# Side-chain changes in a minibinder against a prophage protein

Target prophage protein: MTEANLQRNNYEGLCLAPDSFANNIHDLLCAVVVLQMSDNDAIKRTGDEVLEFARCYAEAAAEKELSS

Starting 93-residue minibinder: PEKLTFEEIMAVLMAKLQGILAQAEEEEDEEGVENLRFRLNIMKFIYTELQEELKEDGEDYEEEFEEFKEMLEKVEEKIKEKREEVKEKEEAQ

Computed backbone of the complex, before any changes:
Amino acid sequence: MTEANLQRNNYEGLCLAPDSFANNIHDLLCAVVVLQMSDNDAIKRTGDEVLEFARCYAEAAAEKELSS
Amino acid sequence: PEKLTFEEIMAVLMAKLQGILAQAEEEEDEEGVENLRFRLNIMKFIYTELQEELKEDGEDYEEEFEEFKEMLEKVEEKIKEKREEVKEKEEAQ
């Protein structure tokens, strides 16, 4: 994941500390599951967008580990 | 797989937001408050995307989203208060 991708998403307060990261990923994935349980295509697409955000967040955490 | 209605999904999201509010009332350190801010921003992201996607499909749930928006604002205000409380505590030492 690149810094440009994070800046483009513009999410304040990205927390990359290991304990917070695990809890935050759990929250994100729970939301994805709930959204994807819908029959509504718009709501399912929202789930896909939350999943993509979660992927970018995890990528940022992984890149931080490699650069430390 | 089990299916959820829009009403059930919004109830789950509202419950998560209420949980953030409850934790904000008890939070005493800066790291905890910043993590709650991040969780709030996740809920704001979900709210925004959900509203946009439903609107693109021509669906309008304005009343249901208004209640959620009011809770978002309430949680945001509480976290802002807590950030200031934690800051004042550290300066008073």

The site is largely helical. Its hydrophobic surface includes target Leu28, Val34, Ile43, Val50 and Phe53, accompanied by the charged Asp27, Asp39, Arg45 and Glu49. The binder meets it mainly with two helices and an N-terminal loop.

All structures and changes in binding described here are predictions, not measurements. Each round is compared with the parent sequence, the best design up to that point.

## Round 1: K3R, K16N, F45V

The K3R, K16N, F45V variant ranks far worse and yields no reliable model of the complex. In the parent sequence, binder Lys3 and Lys16 pair with target Asp39 and Asp27, while binder Phe45 rests against target Glu49, Val50 and Phe53. Arginine keeps its position positive, but asparagine is neutral and valine is probably too short to replace the ring.

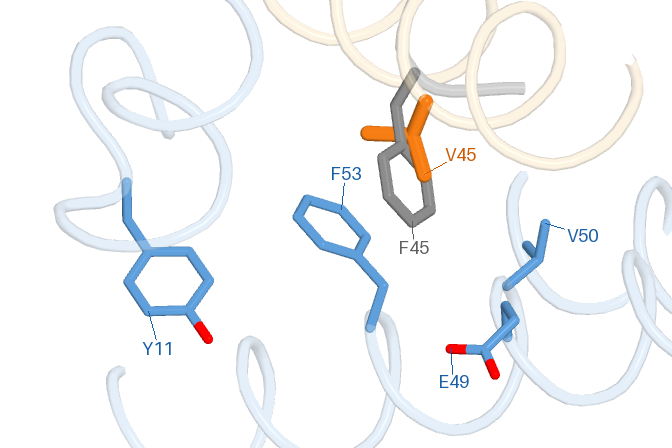
F45V near target Glu49, Val50 and Phe53, with the old side chain gray, the new one orange and target residues blue. In every panel, a dashed line is a polar contact in that particular model; the discussion ignores those that don't recur across predictions.

## Round 2: F38L, E49K, E59I

Together, F38L, E49K and E59I rank worse. On the binder's second helix, Phe38 contacts target Leu14, Asn24, Phe53 and Tyr57, whereas leucine settles against Cys15. Binder Lys49 removes a like-charge pairing with target Glu49 but makes little contact, and Ile59 cannot keep the hydrogen bond to target Asn40.

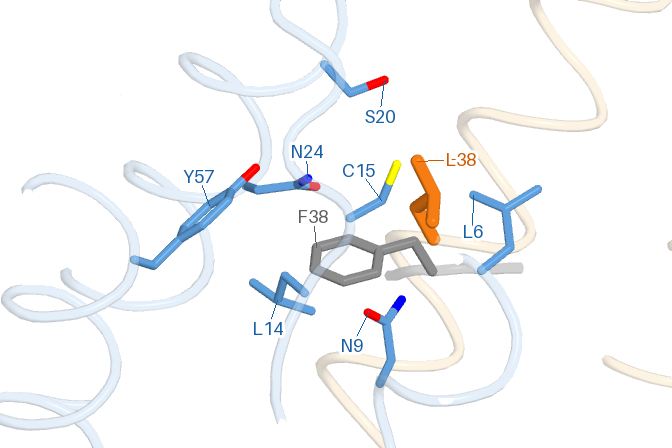
F38L among target Leu14, Cys15, Asn24 and Tyr57.

## Round 3: L4T, F38P, R39E

With L4T, F38P and R39E, the design ranks worse, and its pose shifts. Binder Thr4 loses target Val34, and Pro38 gives up the aromatic packing and may distort its helix. Binder Glu39 replaces a salt bridge to target Asp27 with a presumably repulsive pair of acids.

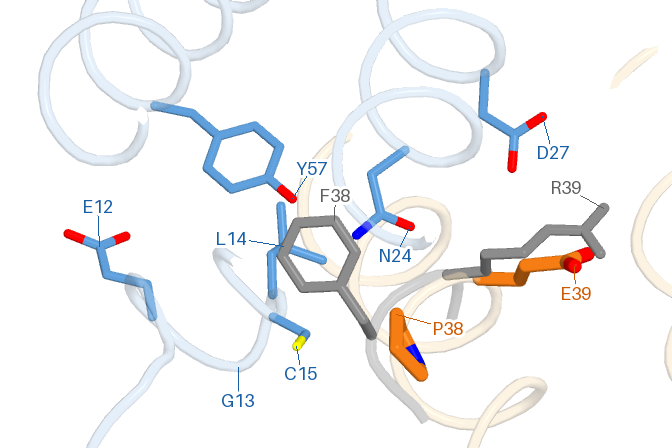
F38P and R39E beside target Leu14, Asn24 and Asp27.

## Round 4: E2Q, L54I

The E2Q and L54I pair ranks worse. Binder Gln2 only grazes target Met37, against which glutamate packs. Binder Ile54 keeps target Ile43 but loses Ala42, suggesting that side-chain branching matters even at constant size.

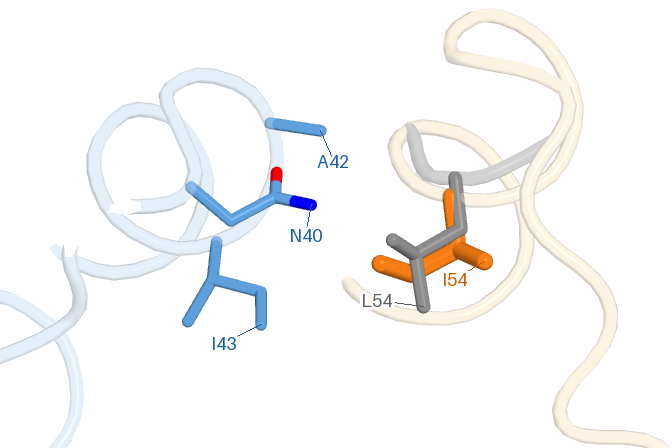
L54I near target Asn40, Ala42 and Ile43.

## Round 5: V12A, R39A, E49L

Combining V12A, R39A and E49L ranks far worse, and the binder cannot be placed with confidence. The alanines shorten side chains that cover target Val34 and pair with target Asp27. Those losses plausibly outweigh any relief from removing the acid opposite target Glu49.

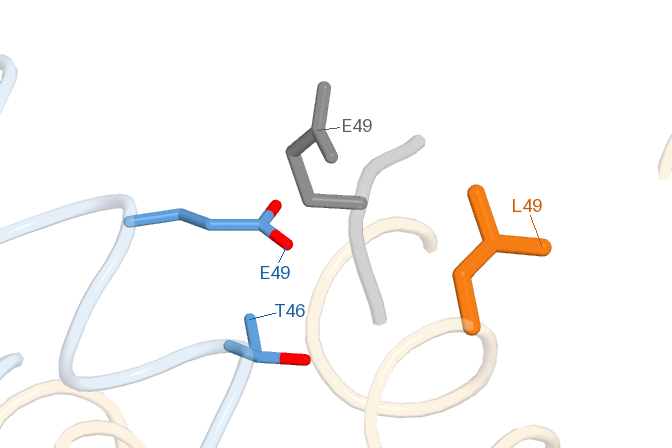
E49L near target Thr46 and Glu49, with the designs superimposed.

## Round 6: L50P, D57L

L50P with D57L ranks far worse, leaving the binding mode uncertain. Binder Leu50 ordinarily lies against target Ile43 and Thr46, and binder Asp57 pairs with target Arg45. Proline probably disrupts the second helix, and leucine cannot form the salt bridge.

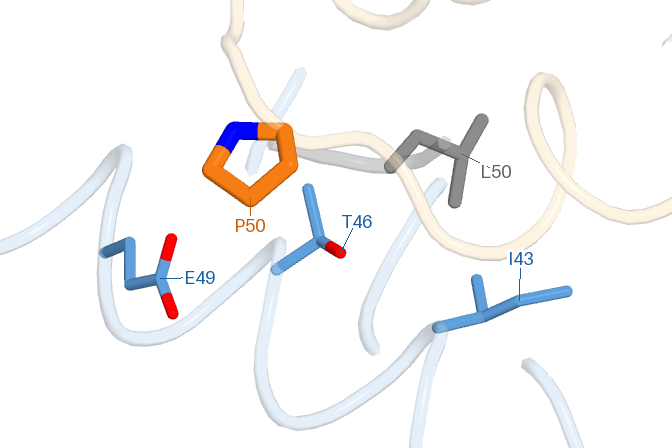
L50P in an overlay with target Ile43, Thr46 and Glu49.

## Round 7: F45K, L50Q, E53D

The changes F45K, L50Q and E53D rank far worse, with no dependable pose. Polar side chains replace the binder's hydrophobic contacts to target Val50, Phe53 and Ile43, a likely cost. Binder Asp53 keeps the charge that pairs with target Arg45 but has less reach.

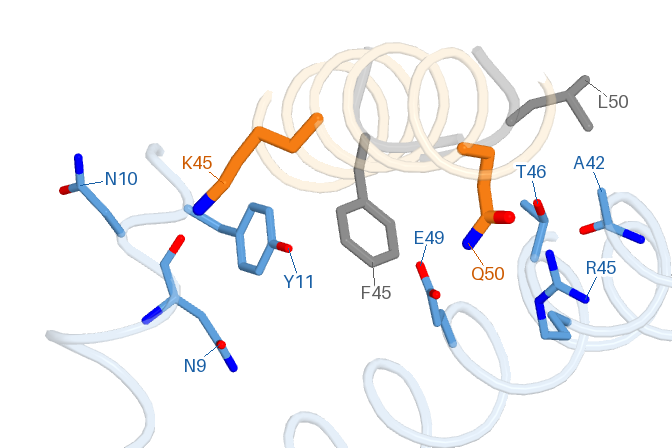
L50Q and F45K in an overlay with target Tyr11, Thr46 and Glu49.

## Round 8: K3D, N35F, R37S

A variant carrying K3D, N35F and R37S ranks far worse. Binder Asp3 faces target Asp39 with like charge instead of a salt bridge, and Ser37 loses the bridge to target Glu12. Binder Phe35 trades a hydrogen bond to target Asn24 for packing against Asn23 and Asn24, apparently too little compensation.

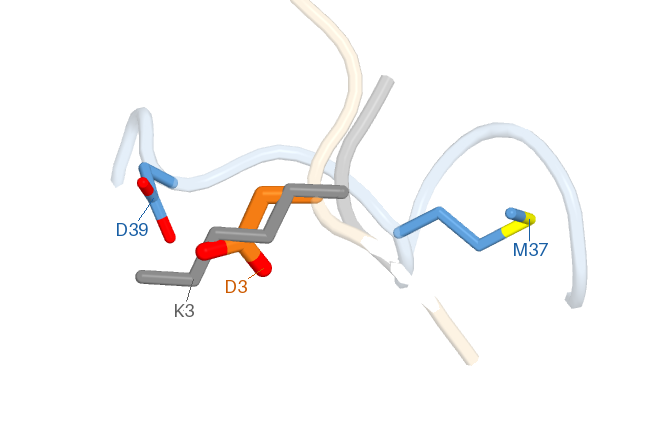
K3D beside target Met37 and Asp39.

## Round 9: I9V, F38S, E49K

The I9V, F38S, E49K combination ranks better and becomes the parent sequence. Binder Val9 keeps target Val34 and Ile43. Binder Ser38 only brushes the surface, while nearby Ile42 takes up target Leu14 and Asn24, previously contacted by the ring. The binder's Leu4 gains a backbone hydrogen bond to target Asp39, although Lys3 loses its salt bridge there.

E49K may ease repulsion from target Glu49, but it also appears in round 2 and so does not ensure improvement.

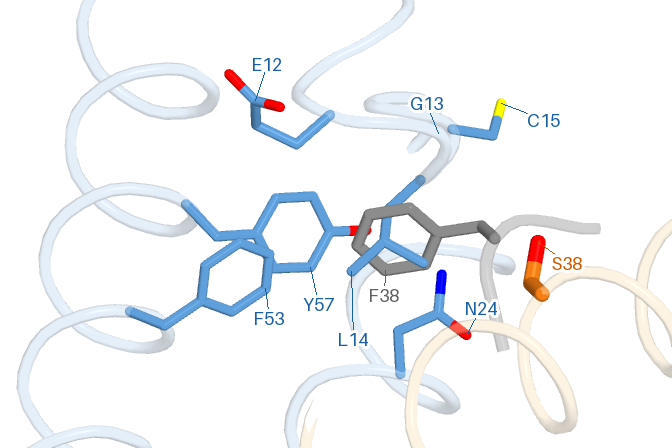
F38S among target Leu14, Asn24, Phe53 and Tyr57.

## Round 10: K16Y, R39L, E59M

After K16Y, R39L and E59M, the design ranks far worse. Binder Tyr16 leans on target Asp27, but Leu39 abandons the salt bridge to that acid, and Met59 drops the hydrogen bond to target Asn40. Packing seems a poor substitute for these polar interactions.

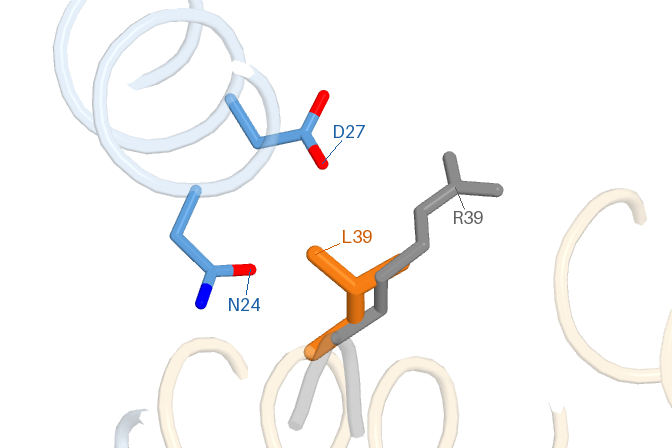
R39L near target Asn24 and Asp27.

## Round 11: L13F, F45Y, E53R

L13F, F45Y and E53R rank better, and all three are carried forward. On the binder's first helix, Phe13 reaches target Ala31, Val34 and Leu35, where leucine makes no stable contact. Binder Tyr45 preserves ring packing against target Val50 and Phe53.

Binder Arg53 and Lys49 now both form salt bridges with target Glu49, although Arg53 sits near the like-charged target Arg45. The added packing and the new charge pairing may each contribute.

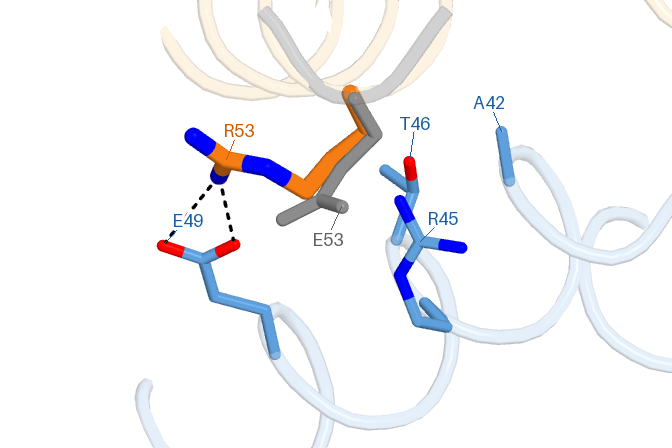
E53R with target Ala42, Arg45, Thr46 and Glu49.

## Round 12: R39N, R53Q, E56D

The set R39N, R53Q and E56D ranks worse. These changes remove salt bridges to target Asp27, Glu49 and Arg45, respectively, and binder Lys49 loses its bridge too. Hydrogen bonds from binder Gln53 to target Arg45 and Glu49 appear not to make up the difference.

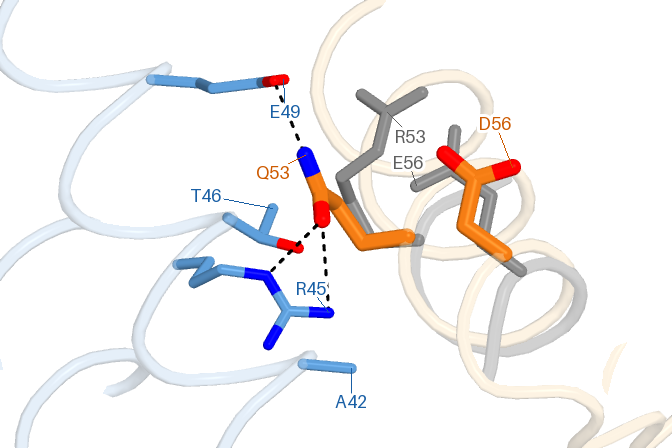
R53Q and E56D beside target Arg45 and Glu49.

## Round 13: Q18E, Y47Q

Q18E and Y47Q leave the ranking essentially unchanged and are not kept. Neither binder position engages the target consistently before or after, which fits the outcome, although binder Leu50 gains contact with target Leu35.

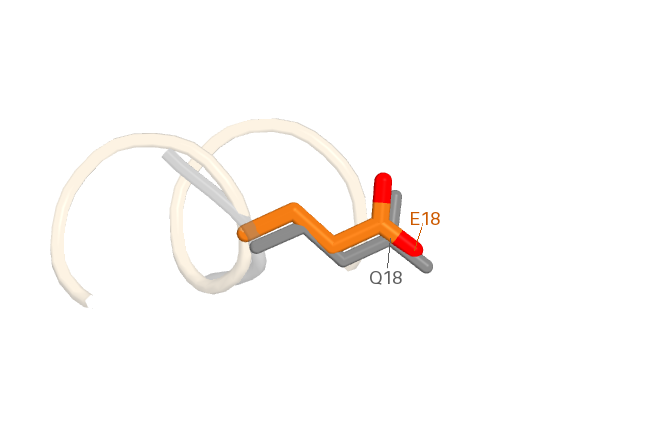
Q18E, with no target residue close enough to draw.

## Round 14: S38G, Y45Q, L54V

Introducing S38G, Y45Q and L54V makes the design rank worse. Binder Gln45 keeps target Phe53 but loses Val50, and the shorter Val54 scarcely reaches target Ala42. Binder position 38 remains marginal as glycine, which may also loosen the helix.

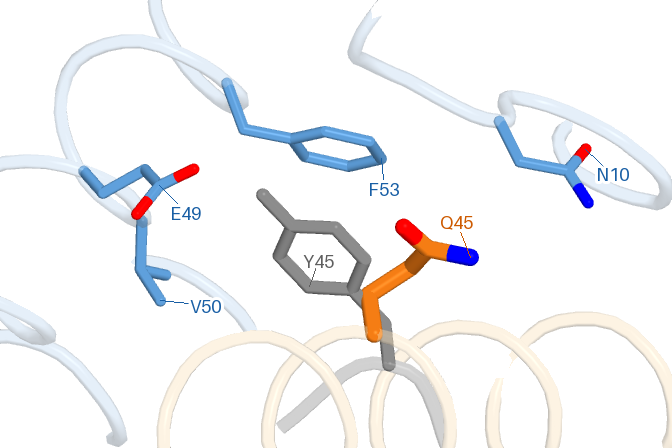
Y45Q near target Glu49, Val50 and Phe53.

## Round 15: P1S, Y47Q

With P1S and Y47Q, the design ranks better and becomes the parent sequence. Neither position has a lasting target contact in either design. Binder Leu50 gains target Leu35, but it does so in round 13 without benefit, so the contacts do not explain this result.

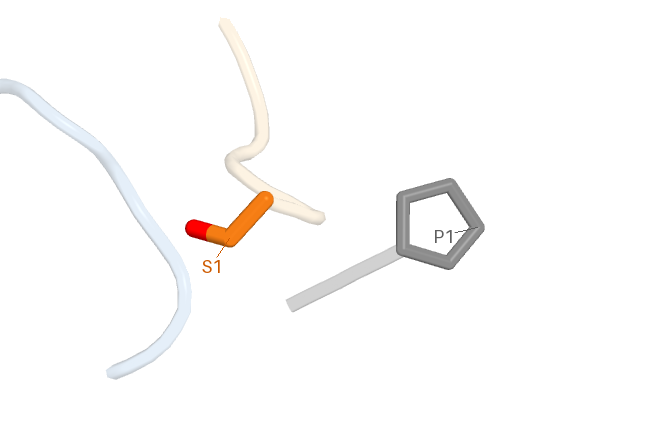
P1S with the designs superimposed and no target residue near enough to draw.

## Round 16: K3M, R39A, E56D

The K3M, R39A, E56D variant ranks far worse and gives no trustworthy complex. Alanine cannot maintain binder Arg39's salt bridge to target Asp27, a plausible cause. Methionine also removes a positive charge beside target Asp39, while the replaced binder Glu56 only skims target Arg45.

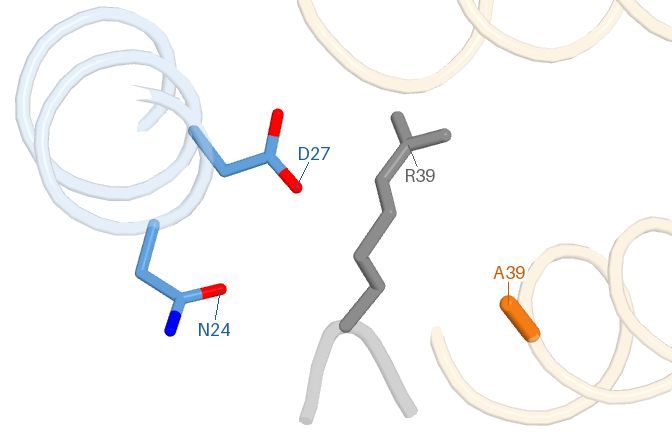
R39A in an overlay with target Asn24 and Asp27.

## Combined changes: P1S, I9V, L13F, F38S, F45Y, Y47Q, E49K, E53R

The best design comes from round 15 and includes the changes from rounds 9 and 11. It ranks far better than the start, and its interface is predicted with confidence.

Final sequence: SEKLTFEEVMAVFMAKLQGILAQAEEEEDEEGVENLRSRLNIMKYIQTKLQERLKEDGEDYEEEFEEFKEMLEKVEEKIKEKREEVKEKEEAQ

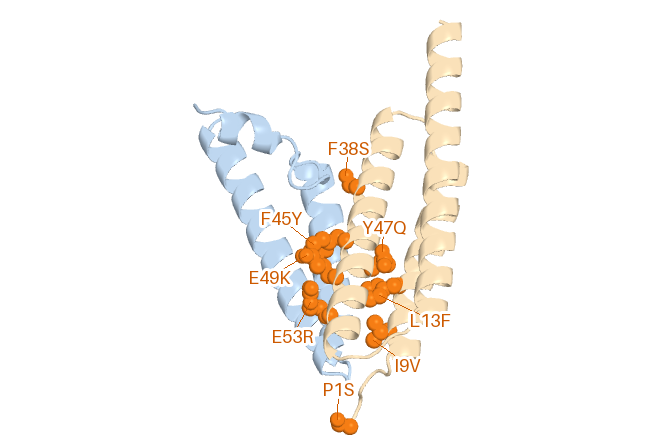
The final complex, with the target pale blue, the binder pale orange and side chains that differ from the start as orange spheres.

## What the predictions favor

Because every round combines changes, preferences at single positions are inferences. The predictions favor broad hydrophobic coverage: binder Leu4, Val9 and Val12 on target Val34, binder Phe13 on target Ala31 and Leu35, and binder Ile42 on target Leu14 and Leu28. They also favor an aromatic ring at binder position 45 against target Val50 and Phe53, and leucines at 50 and 54 against target Ile43. Binder position 38 can be as small as serine.

Around this core, the favored charges complement the target. Binder Arg39 pairs with target Asp27, binder Lys49 and Arg53 with target Glu49, and binder Asp57 with target Arg45. Hydrogen bonds tie binder Leu4 and Glu59 to the target segment from Met37 to Asn40.

The changes to avoid are acids facing target Asp27 or Asp39, proline in the binder's second helix, and smaller or non-aromatic replacements for its ring at 45. The predictions likewise argue against replacing binder Leu50, Leu54 or Arg39, since every variant that does so ranks worse.